Scientist: The target is a SnoaL-like domain from Corynebacterium: MNLSPDITPEGAGSIVNNSIRFDRSLAGSVEEIFEAVYAIMVSPDGTVDFHYGDDGNATGEVLTKDVPHTLVHTWSGPGLPVSTVTWKCGEGSIRLLHEGVVGDEAVEYAVCWHLTLDRLSGDTSDVDKLYQYYGHVA
The starting nanobody, numbered sequentially along its chain, is: DVQLVESGGGLVQPGGSLRLSCAASESTFSRFSRAWYRQGPGEQRELVAVIPMMGFIQYADSVKGRFTISRDNAKNMVYLLMSNLRPEDTAVYYCNRVRGTPWGQGTQVTVSS

The predicted pose of the binder on its target:
């Protein structure tokens, strides 16, 4: 049964088996979009991270940097197995594939990517509704 | 079984600061987003701040720039540093996972001159 349009958040991704996928349209050339993705995901020292506070953040390493189209990196949340994230950038478009994610944490990853993509596009979402949505479809 | 113990509330003057703490007793603490909620008299419980497992910290518009959420995964602790407090911030403050159950007792914050 399909969810109604009023329940599905704008730009929602999918959780299918052990993969999370997003496809978004957003303003920008492929070069601008790649630079924005790289700036969000990769610290100046070359590590892949989101950081807040002293610990508990996901980390990773860059595997492929094919400017301006593709960024592939590893990703591991606290106490979780290493997984792989692929960003594919195009003219006015971005695609994300996160492989190797299964279980209750898939919701956390999906909300994380949804909000990250919102930041890239200048959008906002109701966080409580995102958790509700992804918790329902996972 | 999840136990949530909020602390650090109290009576403070407008413009003052408080630091709330939340101890959680679950082994999967670090694998979930953590949040502070508040409930004023006669109000519904509202989301105040979220510190995700990963990704960007989120704040309600009413507290942006005044409140700071943080977490310490090694100690299973979540914190809320509240600055420049206003009477409108008076509420019982609760921590939880986003959309989690059950709830703790909460900690009362009263901002009054």
């Amino acid at each position: 049964m399909n969810l109604s349009p009023d329940i599905t958040p704008e730009g929602a991704g999918s959780i299918v088996n052990n993969s999370i996928r997003f496809d978004r349209s957003l303003a920008g050339s492929v070069e601008e979009i790649f630079e924005a993705v790289y700036a969000i995901m990769v610290s100046p020292d070359g590590t892949v991270d989101f950081h807040y506070g002293d610990d508990g953040n996901a980390t990773g390493e860059v595997l492929t940097k094919d400017v301006p189209h593709t960024l592939v990196h590893t990703w591991s949340g606290p106490g979780l197995p290493v997984s792989t994230v692929t960003w594919k950038c195009g003219e006015g478009s971005i695609r994300l594939l996160h492989e190797g994610v299964v279980g209750d944490e898939a919701v956390e990853y999906a909300v994380c990517w949804h909000l990250t993509l919102d930041r890239l596009s200048g959008d906002t979402s109701d966080v409580d509704k995102l958790y509700q949505y992804y918790g329902h479809v996972a | 079984d999840v136990q949530l113990v909020e602390s650090g509330g109290g009576l403070v003057q407008p413009g003052g600061s408080l630091r709330l703490s939340c101890a959680a007793s679950e082994s999967t603490f670090s694998r979930f987003s953590r949040a502070w909620y508040r409930q004023g008299p006669g109000e519904q419980r509202e989301l105040v701040a979220v510190i995700p497992m990963m990704g960007f910290i989120q704040y309600a518009d009413s507290v942006k720039g005044r409140f700071t959420i943080s977490r310490d995964n090694a100690k299973n602790m979540v914190y809320l540093l509240m600055s420049n407090l206003r009477p409108e911030d008076t509420a019982v403050y609760y921590c939880n996972r986003v959309r989690g159950t059950p709830w703790g007792q909460g900690t009362q914050v009263t901002v009054s001159s």

Colleague: All structures and outcomes here come from computation, not from experimental measurement.

Scientist: What happens with Ser33Lys, Met53Ser and Val98Phe in the nanobody?

Colleague: On the target, Ser33 in CDR1 hydrogen-bonds to Glu108 and Tyr131, Met53 in CDR2 rests on Glu108 and Tyr109, and Val98 in CDR3 touches Tyr131. Computed binding goes down. The nanobody shifts, Lys33 keeps only the backbone hydrogen bond, Ser53 leaves Tyr109, and Phe98 moves to Asp104. Lost side-chain bonds and packing may both contribute.

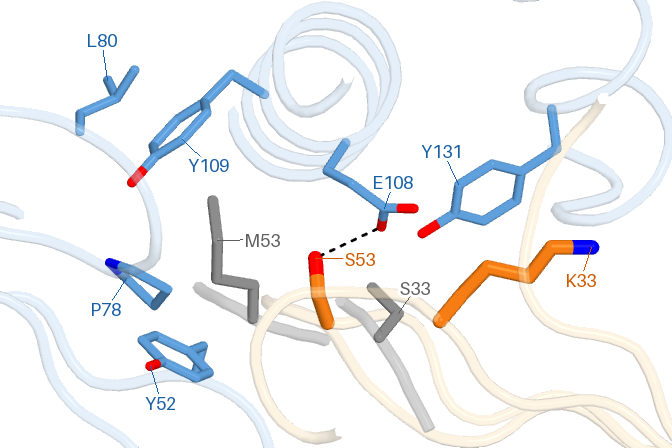
Met53Ser and Ser33Lys near target Glu108, Tyr109 and Tyr131, with old side chains gray, new ones orange and target residues blue. Dashes in these pictures mark polar contacts in a single prediction; the text counts only contacts that most of the models share.

Scientist: And Phe32Tyr, Met53Leu and Val98Phe, again from the start?

Colleague: Phe32 lies against target Asp104 and Glu108, with Met53 and Val98 placed as before. Predicted binding is greatly reduced. Tyr32 loses Asp104, Leu53 loses Glu108, and nanobody Arg99 gives up its salt bridge to target Asp128. No single substitution can be blamed.

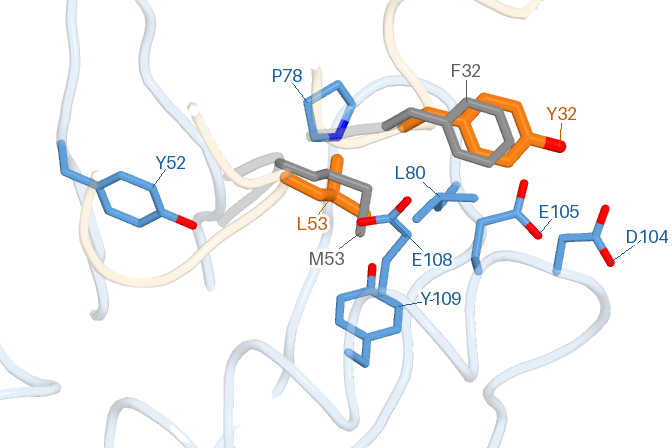
Met53Leu and Phe32Tyr beside target Asp104, Glu108 and Tyr109.

Scientist: What about Met53Leu alone?

Colleague: It replaces the methionine lying on target Glu108 and Tyr109. The predicted effect is positive, making this the current lead. Leu53 keeps those contacts and adds target Tyr52, so a branched hydrophobic side chain probably fits better between the rings. The previous loss evidently involved its companions.

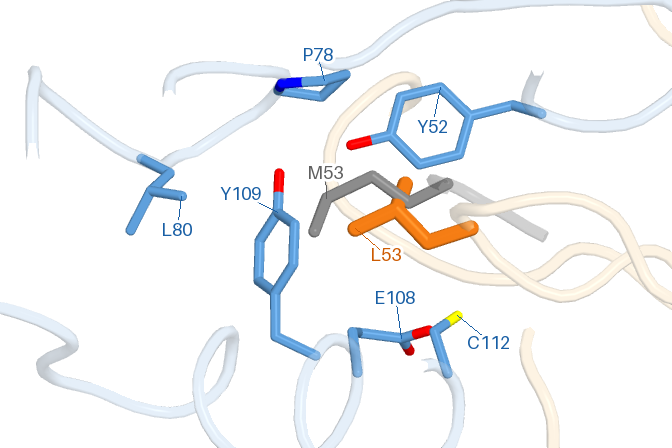
Met53Leu among target Tyr52, Glu108 and Tyr109.

Scientist: How do Pro52Asp and Gly55Asn fare?

Colleague: In CDR2, Pro52 sits on target Val127 and Tyr131, while Gly55 has no stable partner. This design is inferior to the current lead by the score. Asp52 touches target Cys112 instead, and Asn55 only grazes the surface. Placing a charge in hydrophobic surroundings may be the cost.

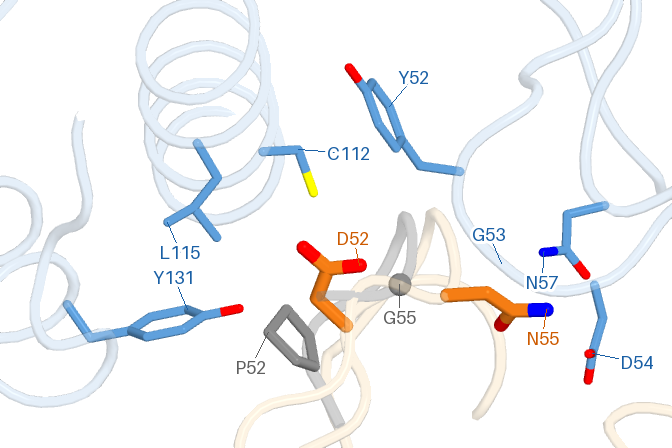
Pro52Asp and Gly55Asn near target Tyr52, Gly53, Cys112 and Tyr131.

Scientist: What does Leu53Ala do?

Colleague: Leu53 nestles against target Tyr52, Glu108 and Tyr109. With alanine, computed binding falls sharply. A backbone hydrogen bond to target Tyr52 appears, but the packing disappears, presumably because a methyl group cannot fill the space.

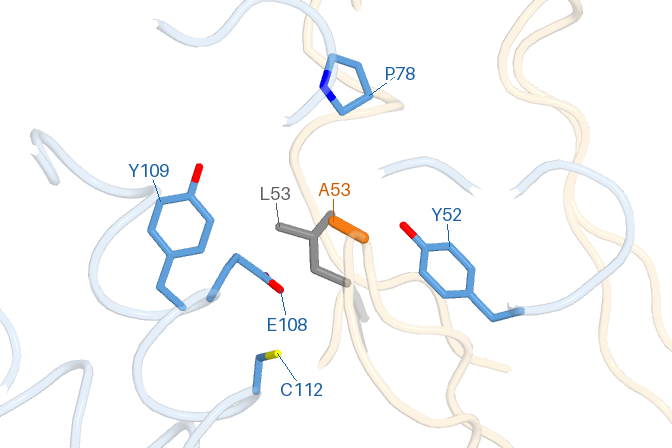
Leu53Ala beside target Tyr52, Glu108 and Tyr109.

Scientist: And Phe32Gly?

Colleague: The CDR1 ring covers Asp104, Glu105 and Glu108 on a target helix. By the model, this design is much less likely to bind. Gly32 has no lasting contact, and the nanobody shifts. The ring probably seats the loop against the carbon portions of those acidic side chains.

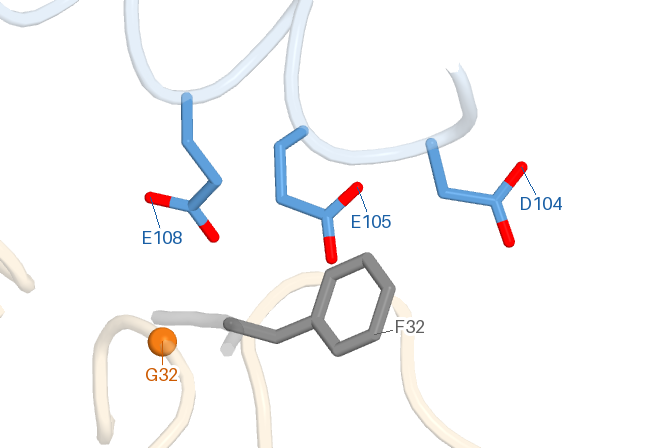
Phe32Gly facing target Asp104, Glu105 and Glu108.

Scientist: Suppose we combine Ser33Val, Leu53Asp and Phe56Arg.

Colleague: Ser33 bonds to target Glu108, Leu53 lies between the target tyrosines, and Phe56 in CDR2 contacts target Phe50, Leu115, Thr116 and Arg119. The predicted effect is strongly negative. No reliable placement emerges, so the new contacts are unknown. Plausibly, Asp53 near Glu108 and Arg56 near Arg119 each meet a like charge.

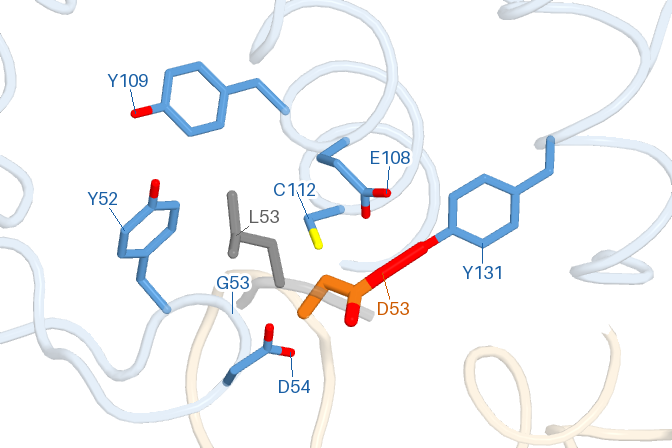
Leu53Asp with target Tyr52, Glu108 and Tyr109.

Scientist: What about Leu53Met, Gly55Glu and Phe56Met?

Colleague: Leu53 touches target Tyr52, Glu108 and Tyr109, Gly55 is free, and Phe56 occupies the patch around target Leu115. Predicted binding is much reduced. Glu55 forms a salt bridge with target Arg119, but Met53 loses Tyr52 and Met56 finds no steady partner. The charge pair apparently cannot repay the lost packing.

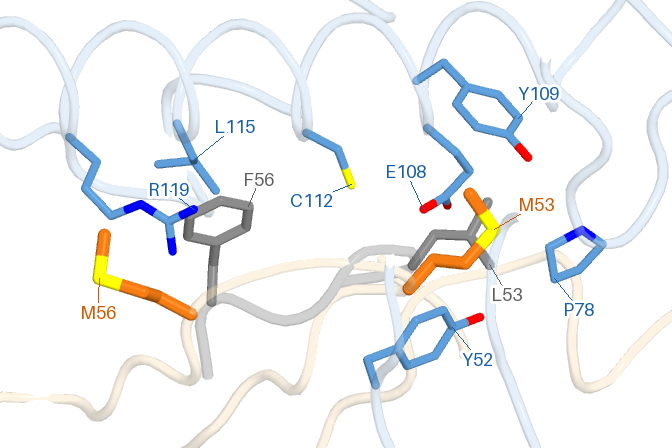
Leu53Met and Phe56Met near target Tyr52, Tyr109, Leu115 and Arg119.

Scientist: And Ser33Tyr with Met54Trp?

Colleague: Ser33 bonds to target Glu108, while Met54 in CDR2 enters a pocket of target Phe50, Trp75, Tyr109, Cys112 and Trp113. Computed binding goes down. Trp54 keeps those neighbors, adds Tyr52 and hydrogen-bonds to Thr116, whereas Tyr33 loses contact. Losing serine's bonds seems the likelier cause, though tryptophan is not tested alone.

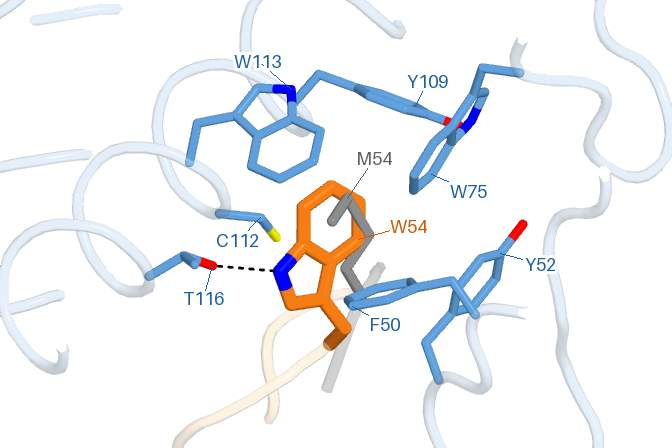
Met54Trp among target Phe50, Trp75, Tyr109, Trp113 and Thr116.

Scientist: How about Leu53Lys, Phe56Trp and Gln58Val?

Colleague: Leu53 and Phe56 hold their packing sites, and Gln58 in CDR2 hydrogen-bonds to the target backbone at Ser125 and Val127. By the score, this design is far inferior. Lys53 pairs with target Glu105 but leaves Tyr52, Trp56 trades Phe50 and Leu115 for Ile40 and Tyr52, and Val58 cannot make glutamine's bonds. Any of these could contribute.

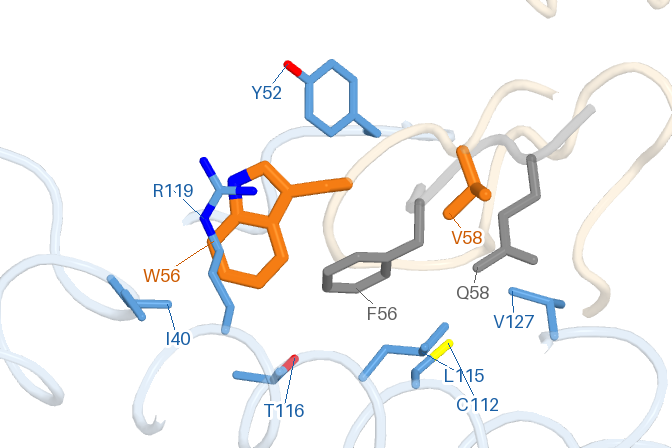
Phe56Trp and Gln58Val near target Ile40, Thr116, Arg119 and Val127.

Scientist: What comes of Arg31Lys and Arg99Tyr?

Colleague: Arg31 in CDR1 forms a salt bridge with target Glu105, and Arg99 in CDR3 forms one with target Asp128. The model makes binding far less likely. It gives no trustworthy arrangement of the complex, so contacts cannot explain the drop.

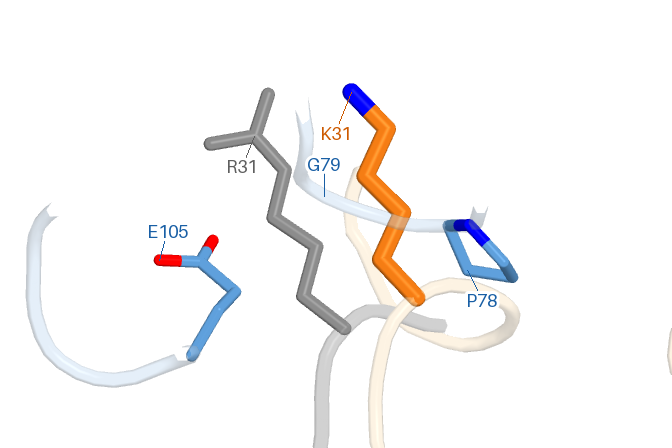
Arg31Lys with target Pro78, Gly79 and Glu105.

Scientist: And Arg97Lys by itself?

Colleague: Arg97 in CDR3 makes a salt bridge to target Asp104. The predicted effect is negative. Lys97 keeps the charge but holds no steady contact, suggesting that arginine's reach and broad guanidinium group matter here.

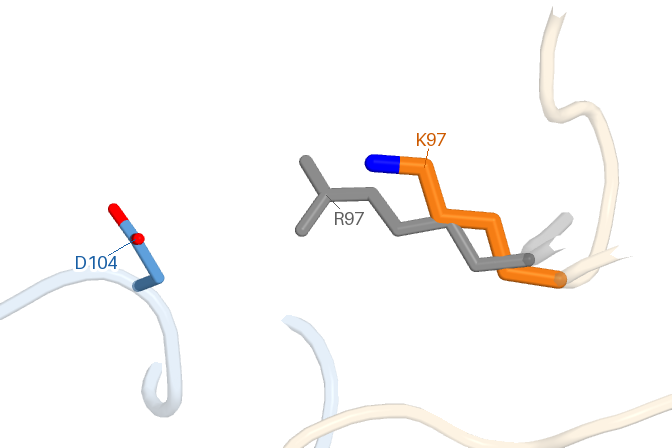
Arg97Lys opposite target Asp104.

Scientist: What about Pro52Ser with Arg99Asn?

Colleague: Pro52 rests on target Val127 and Tyr131, and Arg99 engages target Asp128 and Gln132. Predicted binding is essentially unchanged, so the current lead stays. Ser52 makes only glancing contact, while Asn99 hydrogen-bonds to the backbone of target Tyr131. That bond may offset the lost salt bridge.

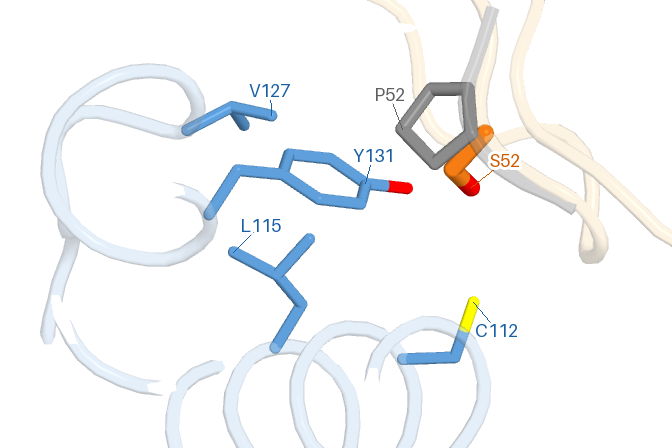
Pro52Ser near target Cys112, Val127 and Tyr131.

Scientist: And Pro52Tyr?

Colleague: The same proline, on target Val127 and Tyr131, gives way to an aromatic ring. Computed binding stays about level, and the substitution is not kept. The new tyrosine also reaches target Val111 and Leu115, but contacts elsewhere come and go, perhaps cancelling any benefit.

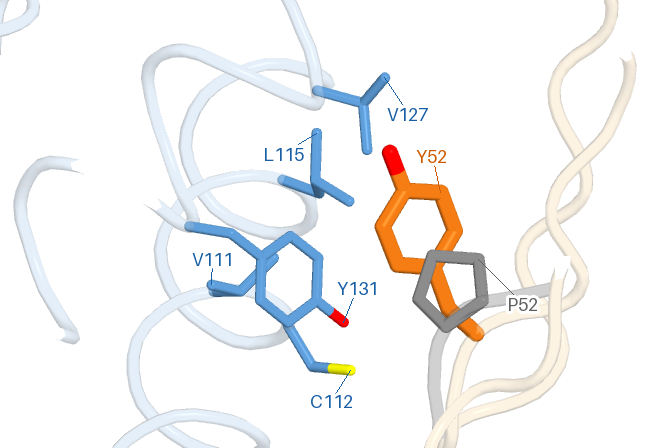
Pro52Tyr among target Val111, Leu115, Val127 and Tyr131.

Scientist: How do Leu53Phe and Gln58Ile fare?

Colleague: Leu53 contacts target Tyr52, Glu108 and Tyr109, and Gln58 bonds to the target backbone. This design is less likely to bind, by the model. Phe53 extends to target Gly77, Pro78 and Leu80, but Ile58 loses the hydrogen bonds, and nanobody Phe32 slips off Asp104 and Glu105. Those losses may outweigh the wider packing.

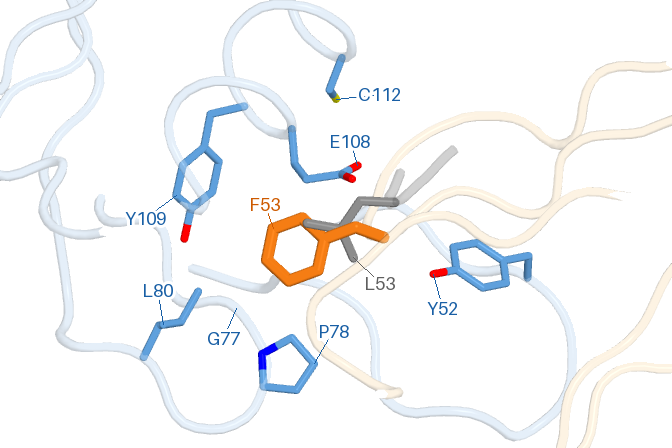
Leu53Phe beside target Pro78, Leu80, Glu108 and Tyr109.

Scientist: What happens with Arg31His, Pro52Leu and Val98Phe?

Colleague: Arg31 pairs with target Glu105, Pro52 touches target Val127 and Tyr131, and Val98 also touches Tyr131. Computed binding goes up, and this becomes the current lead. His31 hydrogen-bonds to Glu105 and touches Gly79, Leu52 adds Cys112, and Phe98 adds Val107 and Gly135. Closer packing may explain the gain, but the credit cannot be divided.

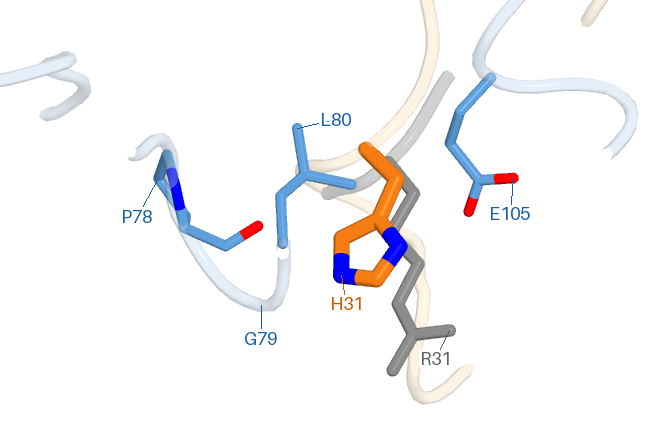
Arg31His near target Pro78, Gly79 and Glu105.

Scientist: From there, what about Met54Phe and Phe98Val?

Colleague: Met54 lies among target Tyr52, Trp75, Tyr109, Cys112 and Trp113, and Phe98 spans target Val107, Tyr131 and Gly135. The design is superior by the score, so both substitutions pass into the current lead. Phe54 adds target Phe50, while Val98 retains only Tyr131. A ring probably suits this aromatic pocket, although neither substitution is isolated.

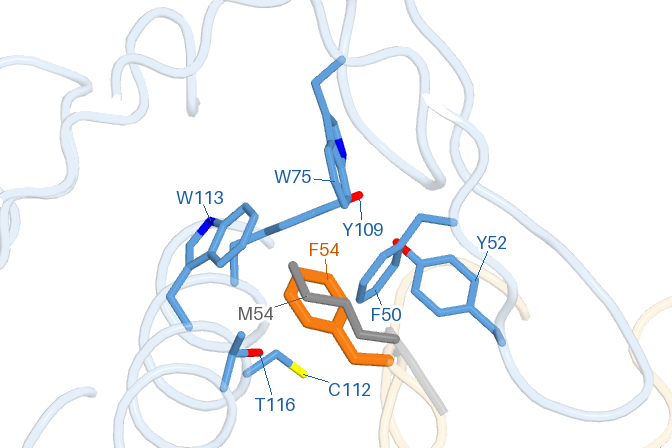
Met54Phe among target Phe50, Tyr52, Trp75, Tyr109 and Trp113.

Scientist: And Ser33Pro, Val50Pro and Val98Ile?

Colleague: Ser33 hydrogen-bonds to target Glu108 and Tyr131, Val50 in CDR2 touches target Val127, and Val98 touches Tyr131. Predicted binding is reduced. Pro50 and Ile98 keep the same partners, but Pro33 merely leans on Glu108. Proline lacks both a hydroxyl and a backbone NH, which probably accounts for some of the loss.

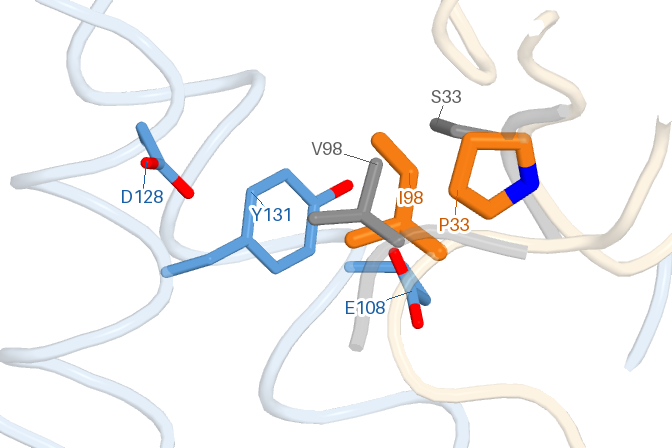
Ser33Pro and Val98Ile near target Glu108, Asp128 and Tyr131.

Scientist: Which design comes out best overall?

Colleague: The one carrying Arg31His, Pro52Leu, Met53Leu and Met54Phe, with Val98 restored. Its interface is confidently modelled, and its predicted binding is greatly improved over the start. Its sequence is: DVQLVESGGGLVQPGGSLRLSCAASESTFSHFSRAWYRQGPGEQRELVAVILLFGFIQYADSVKGRFTISRDNAKNMVYLLMSNLRPEDTAVYYCNRVRGTPWGQGTQVTVSS

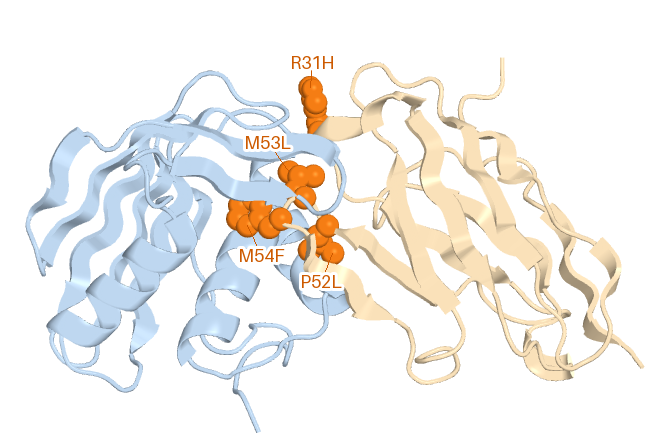
The whole final complex, with the target pale blue, the nanobody pale orange and side chains that differ from the start as orange spheres.

Scientist: So what does this target want from a binder?

Colleague: The predictions favor a hydrophobic CDR2. That means leucine at 53 between target Tyr52 and Tyr109, phenylalanine at 54 in the pocket around target Trp75, and phenylalanine at 56 by target Leu115 and Arg119. Position 52 is more tolerant, with leucine in the best design.

They also favor engaging the target's acidic residues, with nanobody Phe32 lying across them, Ser33 bonding to Glu108, Arg97 pairing with Asp104, and His31 meeting Glu105. Gln58 holds the target backbone, while the salt bridge from Arg99 appears replaceable.

The predictions argue against stripping the side chain at 32 or 53, or using lysine at 97. Designs that replace Ser33, Phe56 or Gln58, or put charges into CDR2, also fare worse, though always with several substitutions at once. An added contact or salt bridge seems of little use if it costs the existing fit.